Tuning a nanobody against a carbon storage regulator

The target was a carbon storage regulator from Pirellula sp. SH-Sr6A, or possibly one domain of it. Its site consisted mostly of strands and loops, with a short helical stretch.

Target sequence: MQDFQSPQHGGGVMLSLRRRVGQSIILVADEIRINLRLICRNGDEVLLQVSAVDDSAAGDGEIAAVVKRVRKESFLLKIGKIDVTIWVVNFNDQGVLLSFDAPPEVVIYRREITRSVAAGGSNGSSS

Starting nanobody sequence: QVQLVESGGGLVQAGGSLRLSCAASRSIESFDSMGWYRQAPGKQRELVADITRDGNTKYADSVKGRFTIARDNAKNTAYLQMNSLKPEDTAVYYCNADNDGDDGTFLWGQGTQVTVSS

Predicted starting complex, target first:
Amino acid sequence: MQDFQSPQHGGGVMLSLRRRVGQSIILVADEIRINLRLICRNGDEVLLQVSAVDDSAAGDGEIAAVVKRVRKESFLLKIGKIDVTIWVVNFNDQGVLLSFDAPPEVVIYRREITRSVAAGGSNGSSS
Amino acid sequence: QVQLVESGGGLVQAGGSLRLSCAASRSIESFDSMGWYRQAPGKQRELVADITRDGNTKYADSVKGRFTIARDNAKNTAYLQMNSLKPEDTAVYYCNADNDGDDGTFLWGQGTQVTVSS
């Protein structure tokens, strides 16, 4: 098992996903599921909401944090004992580019992708 | 495959100067932003300086007035002039680049050590 990708160990390209306001990314580690939603964007600032996943509703589960960041800033998300660093990279008319520095056991995907599609184990940006 | 290659790091006494260079390993035109981050042991990687294709700059408060970032767009190369260095500037310095296209890229170099002795 050698699925070891860490930018801090050799440089390279980081997993990146672009989100519009209102869209979410799901992070899963050790059966803990976290919803990261882009709440709003005001100029160079974004608000990101960290919450539980609520399968019974289209909305979010219990909110754990709201994080304000500007372009080129990051924050640390702890999922159990696992650390994920999330970068706010850049903005365009299609949304905010978020990048993830995470151990390979963290599954990261766009929320609108169904569990059956994501259950194949692929952690990809759309292509 | 694009790589970022840093050079210019090293050991310098406090009050001294270094100039870091970061170049893409292949000829490309696509980067909207190039910049420098640093990471000291036990700390998170933090922005030091960033420059866009249009020449707009951003600096960490701790380096303003001492560091200057510049960009040669024809060579896809960014430079960081570091003056009045302090022991607190000791870190691994990473070059970074991104583009804001729909398929977006966030790319790191392997880093270069800067050590400032008192």
């Amino acid at each position: 098992m050698q699925d070891f990708q860490s930018p801090q160990h050799g440089g390279g390209v980081m997993l990146s996903l672009r989100r519009r306001v209102g869209q979410s990314i799901i992070l899963v580690a050790d059966e803990i599921r976290i919803n990261l939603r882009l709440i709003c964007r005001n100029g160079d600032e974004v608000l990101l909401q960290v919450s539980a996943v609520d399968d019974s509703a289209a909305g979010d589960g219990e909110i754990a944090a709201v994080v304000k960041r500007v372009r080129k800033e990051s924050f640390l998300l702890k999922i159990g004992k696992i650390d994920v660093t999330i970068w706010v990279v850049n903005f365009n008319d299609q949304g905010v580019l978020l990048s993830f520095d995470a151990p390979p056991e963290v599954v990261i995907y766009r929320r609108e992708i169904t569990r059956s599609v994501a259950a194949g184990g692929s952690n990809g940006s759309s292509s | 495959q694009v790589q970022l290659v840093e050079s210019g790091g090293g050991l310098v006494q406090a009050g001294g100067s270094l100039r870091l260079s970061c170049a893409a390993s292949r000829s490309i035109e696509s980067f909207d932003s190039m910049g420098w981050y640093r990471q000291a042991p036990g700390k998170q990687r933090e922005l030091v300086a960033d420059i866009t294709r249009d020449g707009n700059t951003k600096y960490a408060d701790s380096v303003k007035g001492r560091f200057t970032i510049a960009r040669d767009n024809a060579k896809n190369t960014a430079y960081l002039q570091m003056n009045s260095l302090k022991p607190e500037d000791t870190a691994v310095y990473y070059c970074n680049a991104d583009n804001d296209g729909d398929d977006g890229t966030f790319l790191w170099g392997q880093g270069t050590q800067v050590t400032v002795s008192s």

All structures and changes in binding were computed, not measured. Numbering runs sequentially along each chain rather than by an antibody scheme. Each mutant was built on and compared with the best design so far, the incumbent.

The first mutant had asparagine in place of Asp50, a CDR2 residue that formed salt bridges with the target's Arg71 and Lys72. The computed outcome was strongly negative for binding. No reliable complex emerged, and the starting design stayed. Asparagine has nearly the shape of aspartate but no charge, so the charge probably mattered here.

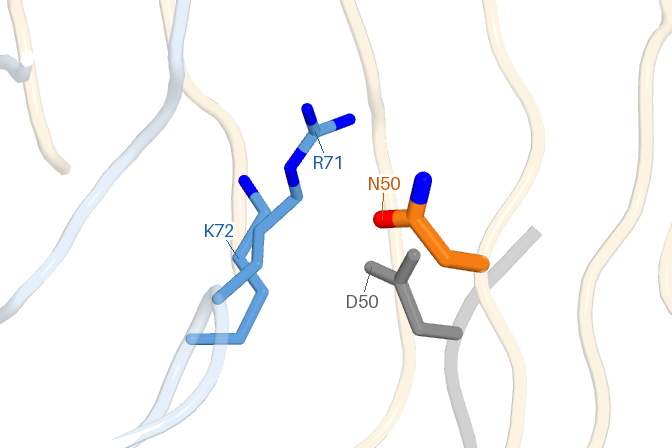
Asparagine in place of Asp50 near target Arg71 and Lys72, with the old side chain gray, the new one orange and target residues blue. Each close-up shows one of several predicted models, with close polar atoms joined by dashes; a bond that most other predictions lack is treated as absent in the text.

Next, CDR3 received proline in place of Asp100, glutamate in place of Gly104 and arginine in place of Leu107. On the target, Asp100 had touched Asn90 and Asn92, Gly104 had grazed Ser16, Arg18 and Leu97, and Leu107 had rested against Gly12 and Val13. This mutant was predicted to bind more weakly and was dropped. Its placement was uncertain, so contacts could not explain the loss.

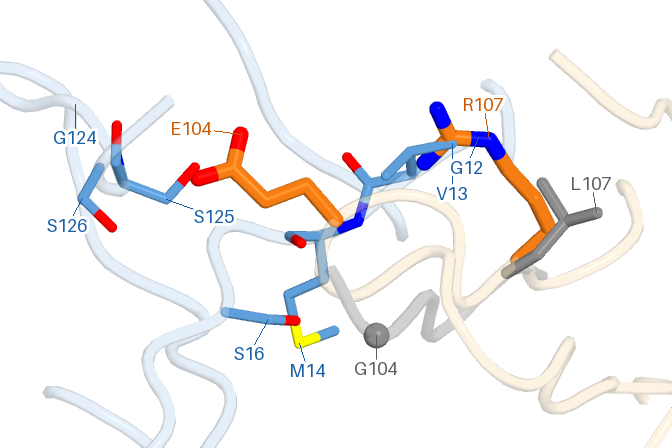
Glutamate in place of Gly104 and arginine in place of Leu107, overlaid on the incumbent's pose near target Gly12, Val13, Met14 and Ser16.

Lysine then went in place of Asp98, a CDR3 residue that paired with target Lys72, touched Val89 and hydrogen-bonded to Asn90. With it, the modelled nanobody bound far worse, and the incumbent stood. No dependable pose was found, plausibly because the reversed charge repelled target Lys72.

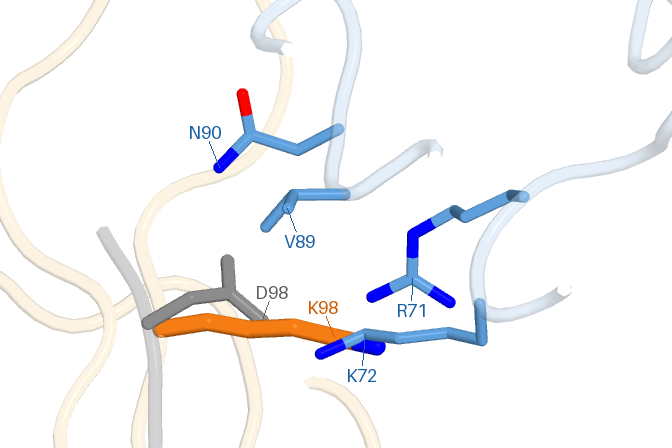
Lysine in place of Asp98, overlaid on the incumbent's pose near target Arg71, Lys72, Val89 and Asn90.

Another mutant put lysine in place of Asp32, a CDR1 residue without lasting target contact. The replacement boosted predicted affinity, and this mutant became the incumbent. Lys32 lay against target Asn90 and hydrogen-bonded to the backbone of Phe91, while the binder's Asp100 rearranged its contacts and Asp102 lost a hydrogen bond. The longer side chain probably reached a strand that aspartate could not.

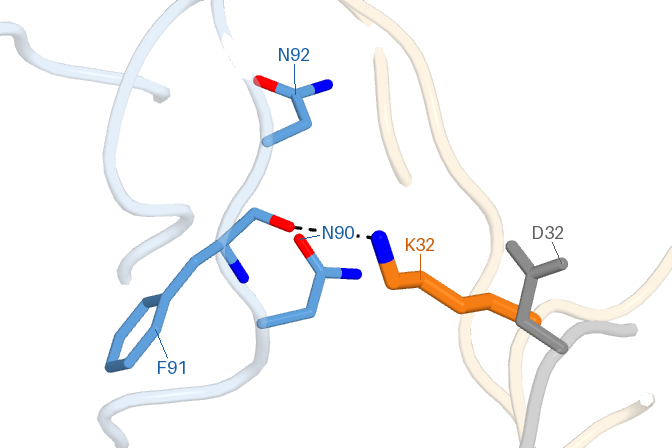
Lysine in place of Asp32, with target Asn90, Phe91 and Asn92.

CDR3 next took aspartate in place of Asn96 and glutamine in place of Phe106. Asn96 had only brushed target Lys72, whereas Phe106 paired backbones with target Met14 and leaned on Trp87, Val89 and Ser99. The computed outcome was positive for binding, and both replacements were carried forward. Asp96 formed a salt bridge with target Lys72. Gln106 kept the backbone pairing, gave up target Trp87 and added hydrogen bonds to Ser99 and, through backbone, Ser16. Either replacement could have helped by giving polar target groups a partner.

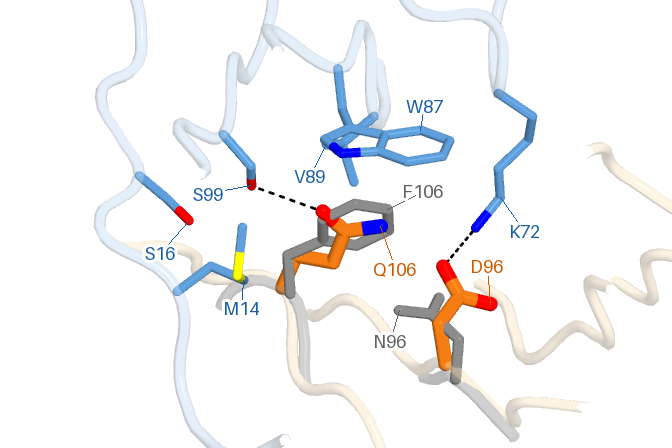
Glutamine in place of Phe106 and aspartate in place of Asn96, with target Met14, Ser16, Lys72 and Ser99.

Then came asparagine in place of Asp100, which hydrogen-bonded to target Asn92, and leucine in place of Gln106, the partner of those target serines. Against the incumbent, this mutant was predicted to bind much more weakly and was discarded. It had no trustworthy pose. Leucine's side chain cannot form hydrogen bonds, but the charge lost at position 100 may also have counted.

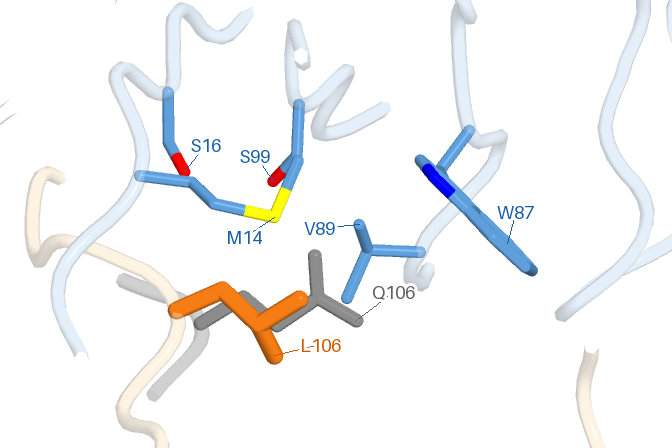
Leucine in place of Gln106, with target Met14, Ser16, Trp87, Val89 and Ser99.

The next mutant had tyrosine in place of Asn99, serine in place of Thr105 and lysine in place of Leu107. Asn99 had made a backbone hydrogen bond to target Asn90. The other two had touched target Val13, with Thr105 also reaching Ser16. In the model it bound far worse, and it was set aside. The nanobody sat differently, with Tyr99 making a backbone hydrogen bond to target Asn92 and Ser105 and Lys107 scarcely reaching the target. Lost packing around target Val13 may have contributed.

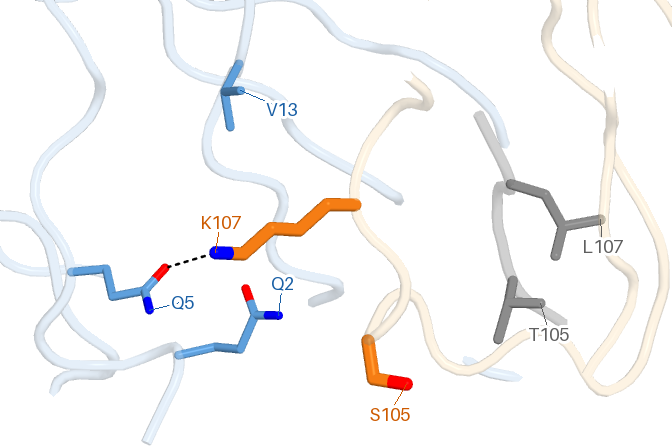
Lysine in place of Leu107 and serine in place of Thr105, with the old binder overlaid on the new pose near target Gln2, Gln5 and Val13.

Leucine in place of Phe31 was then combined with threonine in place of Asn99 and phenylalanine in place of Thr105. Phe31, in CDR1, had no stable target contact, while Asn99 met target Asn90 and Thr105 met target Val13 and Ser16. These replacements raised predicted affinity and entered the incumbent. Leu31 stayed out of contact, Thr99 kept the backbone bond and Phe105 lay against target Val13. The framework's Tyr37 also gained a hydrogen bond to the backbone of target Lys72. A nonpolar ring plausibly suited valine, though no replacement was tested alone.

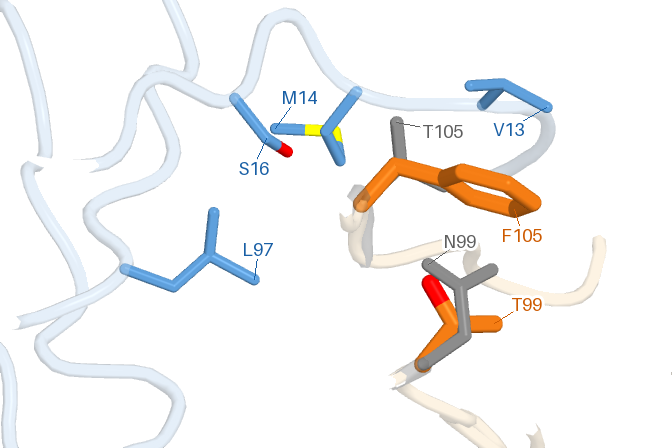
Phenylalanine in place of Thr105 and threonine in place of Asn99, with target Val13, Met14, Ser16 and Leu97.

Another mutant carried glutamate in place of Asp50 and tryptophan in place of both Asp98 and Gly104. The aspartates had engaged the target's basic Arg71 and Lys72 patch, and the glycine had skimmed its Ser16, Arg18 and Leu97. The computed outcome was heavily negative, leaving the incumbent unchanged. No clear pose emerged, and both lost charge and added bulk were possible causes.

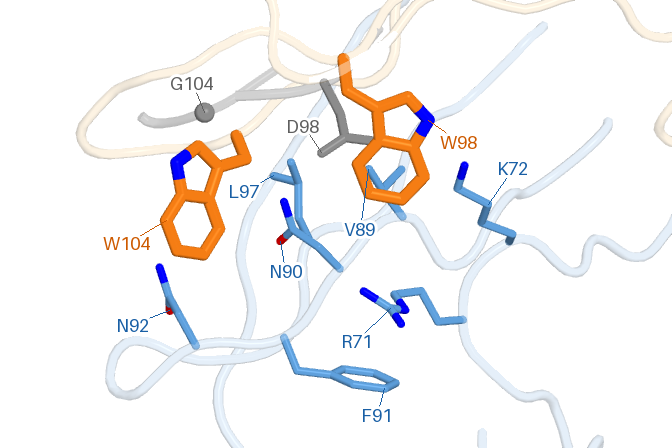
Tryptophan in place of Asp98 and Gly104, with target Lys72, Val89, Asn90 and Leu97.

Next, asparagine went in place of Asp96 and Asp98, both salt-bridged to target Lys72, and phenylalanine in place of Gln106, which bonded to target Met14, Ser16 and Ser99. This mutant was expected to bind much more weakly and was not kept. Neither asparagine retained the bridge, and the binder's Asp50 lost its link to target Arg71. Phe106 regained target Trp87 but lacked the serine hydrogen bonds. Extra packing apparently could not offset the polar losses.

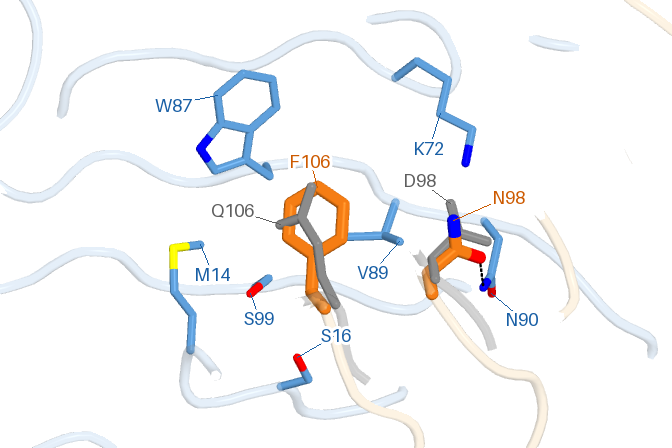
Phenylalanine in place of Gln106 and asparagine in place of Asp98, with target Lys72, Trp87, Asn90 and Ser99.

Glutamate was then tried in place of Asp96, a partner of target Lys72. With it, the modelled nanobody bound about as well, so aspartate stayed. Glu96 preserved the salt bridge and pressed against the lysine, while the binder's Tyr37, Leu47 and Asp50 each lost some contact with it. Either acid seemed to fit.

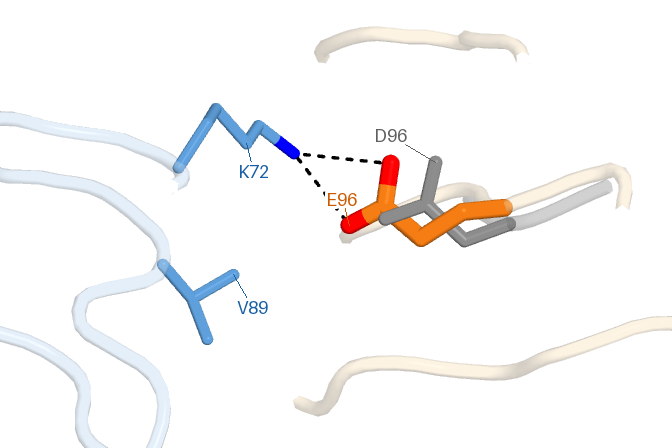
Glutamate in place of Asp96, with target Lys72 and Val89.

The following mutant put serine in place of Gly101 and Gly104, and phenylalanine in place of Gln106. Gly101 had made a backbone hydrogen bond to target Arg18, Gly104 had grazed it, and Gln106 had bonded to the target serines. The replacements severely compromised predicted affinity and were dropped. Ser104 gained a hydrogen bond to target Arg18 and touched Leu97, but Ser101 disengaged, as did the binder's Lys32. Phe106 again lacked the serine bonds. Those losses, or reduced loop flexibility, may have outweighed the gains.

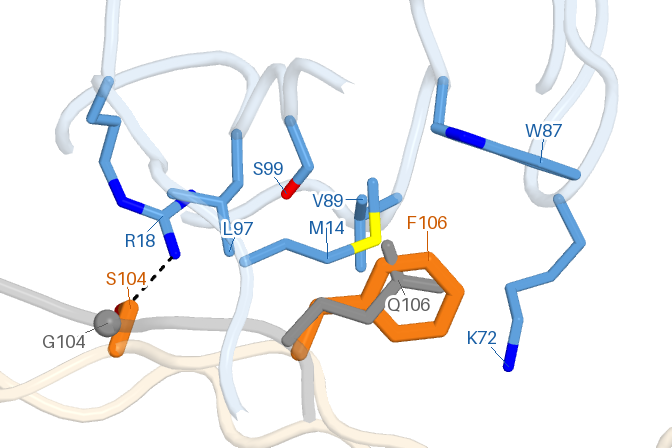
Phenylalanine in place of Gln106 and serine in place of Gly104, with target Met14, Arg18, Trp87, Leu97 and Ser99.

Proline then went in place of Asp102, a CDR3 residue resting on target Gln94. The computed outcome was essentially flat, and the incumbent remained. Proline made the same contact, suggesting that this position did not need a charge.

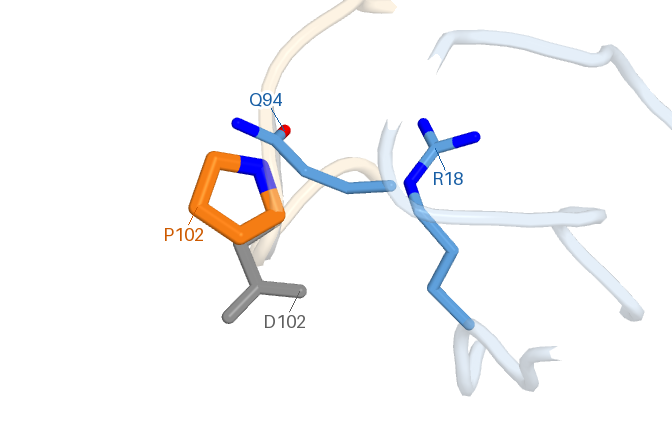
Proline in place of Asp102, with target Arg18 and Gln94.

Next came phenylalanine in place of Gly104, which lightly touched target Ser16, Arg18 and Leu97, and leucine in place of Phe105, which covered target Val13. The mutant was predicted to bind far more weakly and was discarded. Phe104 packed broadly, including against target Arg18, Phe91 and Leu97, but the nanobody shifted, Leu105 left target Val13, and the binder's Lys32 and Tyr37 lost hydrogen bonds. Making room for the ring may have displaced the rest of the interface.

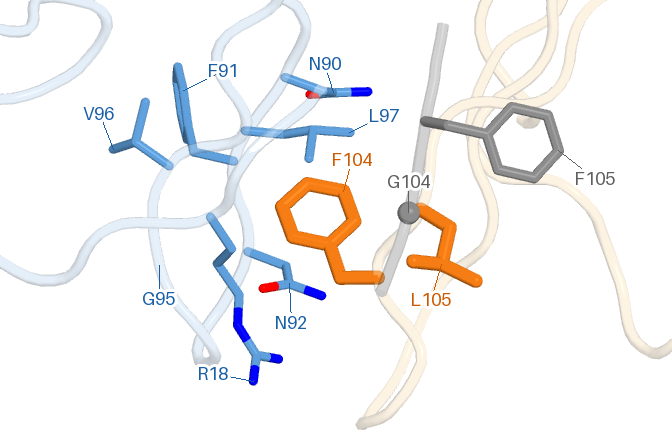
Phenylalanine in place of Gly104 and leucine in place of Phe105, with target Arg18, Asn90, Phe91, Asn92 and Leu97.

Asparagine was tried alone in place of Leu107, which lay against target Val13. With it, the modelled nanobody bound far worse, and leucine stayed. Asn107 found no stable partner, the pose moved, and the binder's Lys32 and Tyr37 again lost hydrogen bonds, although other contacts appeared. Leucine's nonpolar contact probably helped hold the loop in position.

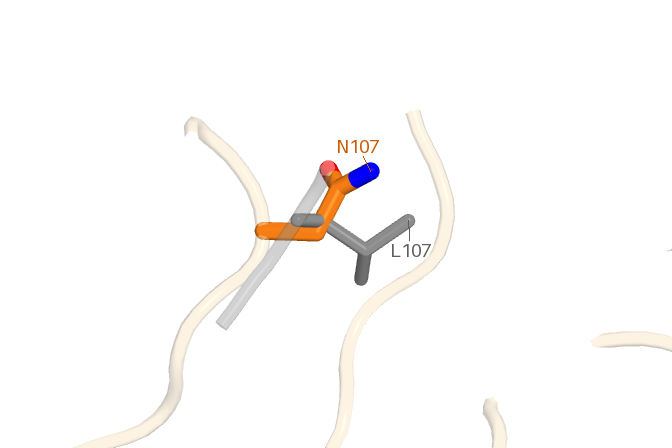
Asparagine in place of Leu107, with the old binder overlaid on the new pose.

The best design carried Leu31, Lys32, Asp96, Thr99, Phe105 and Gln106. It had a confidently modelled interface and was predicted to bind far better than the start.

Its sequence: QVQLVESGGGLVQAGGSLRLSCAASRSIESLKSMGWYRQAPGKQRELVADITRDGNTKYADSVKGRFTIARDNAKNTAYLQMNSLKPEDTAVYYCDADTDGDDGFQLWGQGTQVTVSS

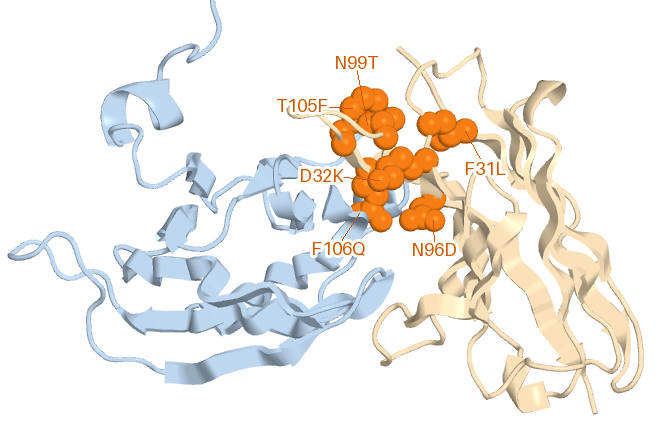
The final complex, with the target pale blue, the binder pale orange and side chains that differ from the start as orange spheres.

The predictions favored acidic side chains facing target Arg71 and Lys72: aspartate at binder positions 50 and 98, and either acid at 96. They favored lysine at 32, reaching target Asn90 and Phe91, and leucine at 107 against target Val13. Glutamine at 106, beside the target serines, and phenylalanine at 105 also looked suitable, though both were tested only in combinations. The framework's Tyr37, Arg45 and Trp108 covered target Trp87 and were never varied. The predictions argued against neutralizing position 50, reversing the charge at 98 or making 107 polar. Less certainly, they favored keeping glycine at 104, since every mutant that enlarged it fared worse, though always alongside other replacements.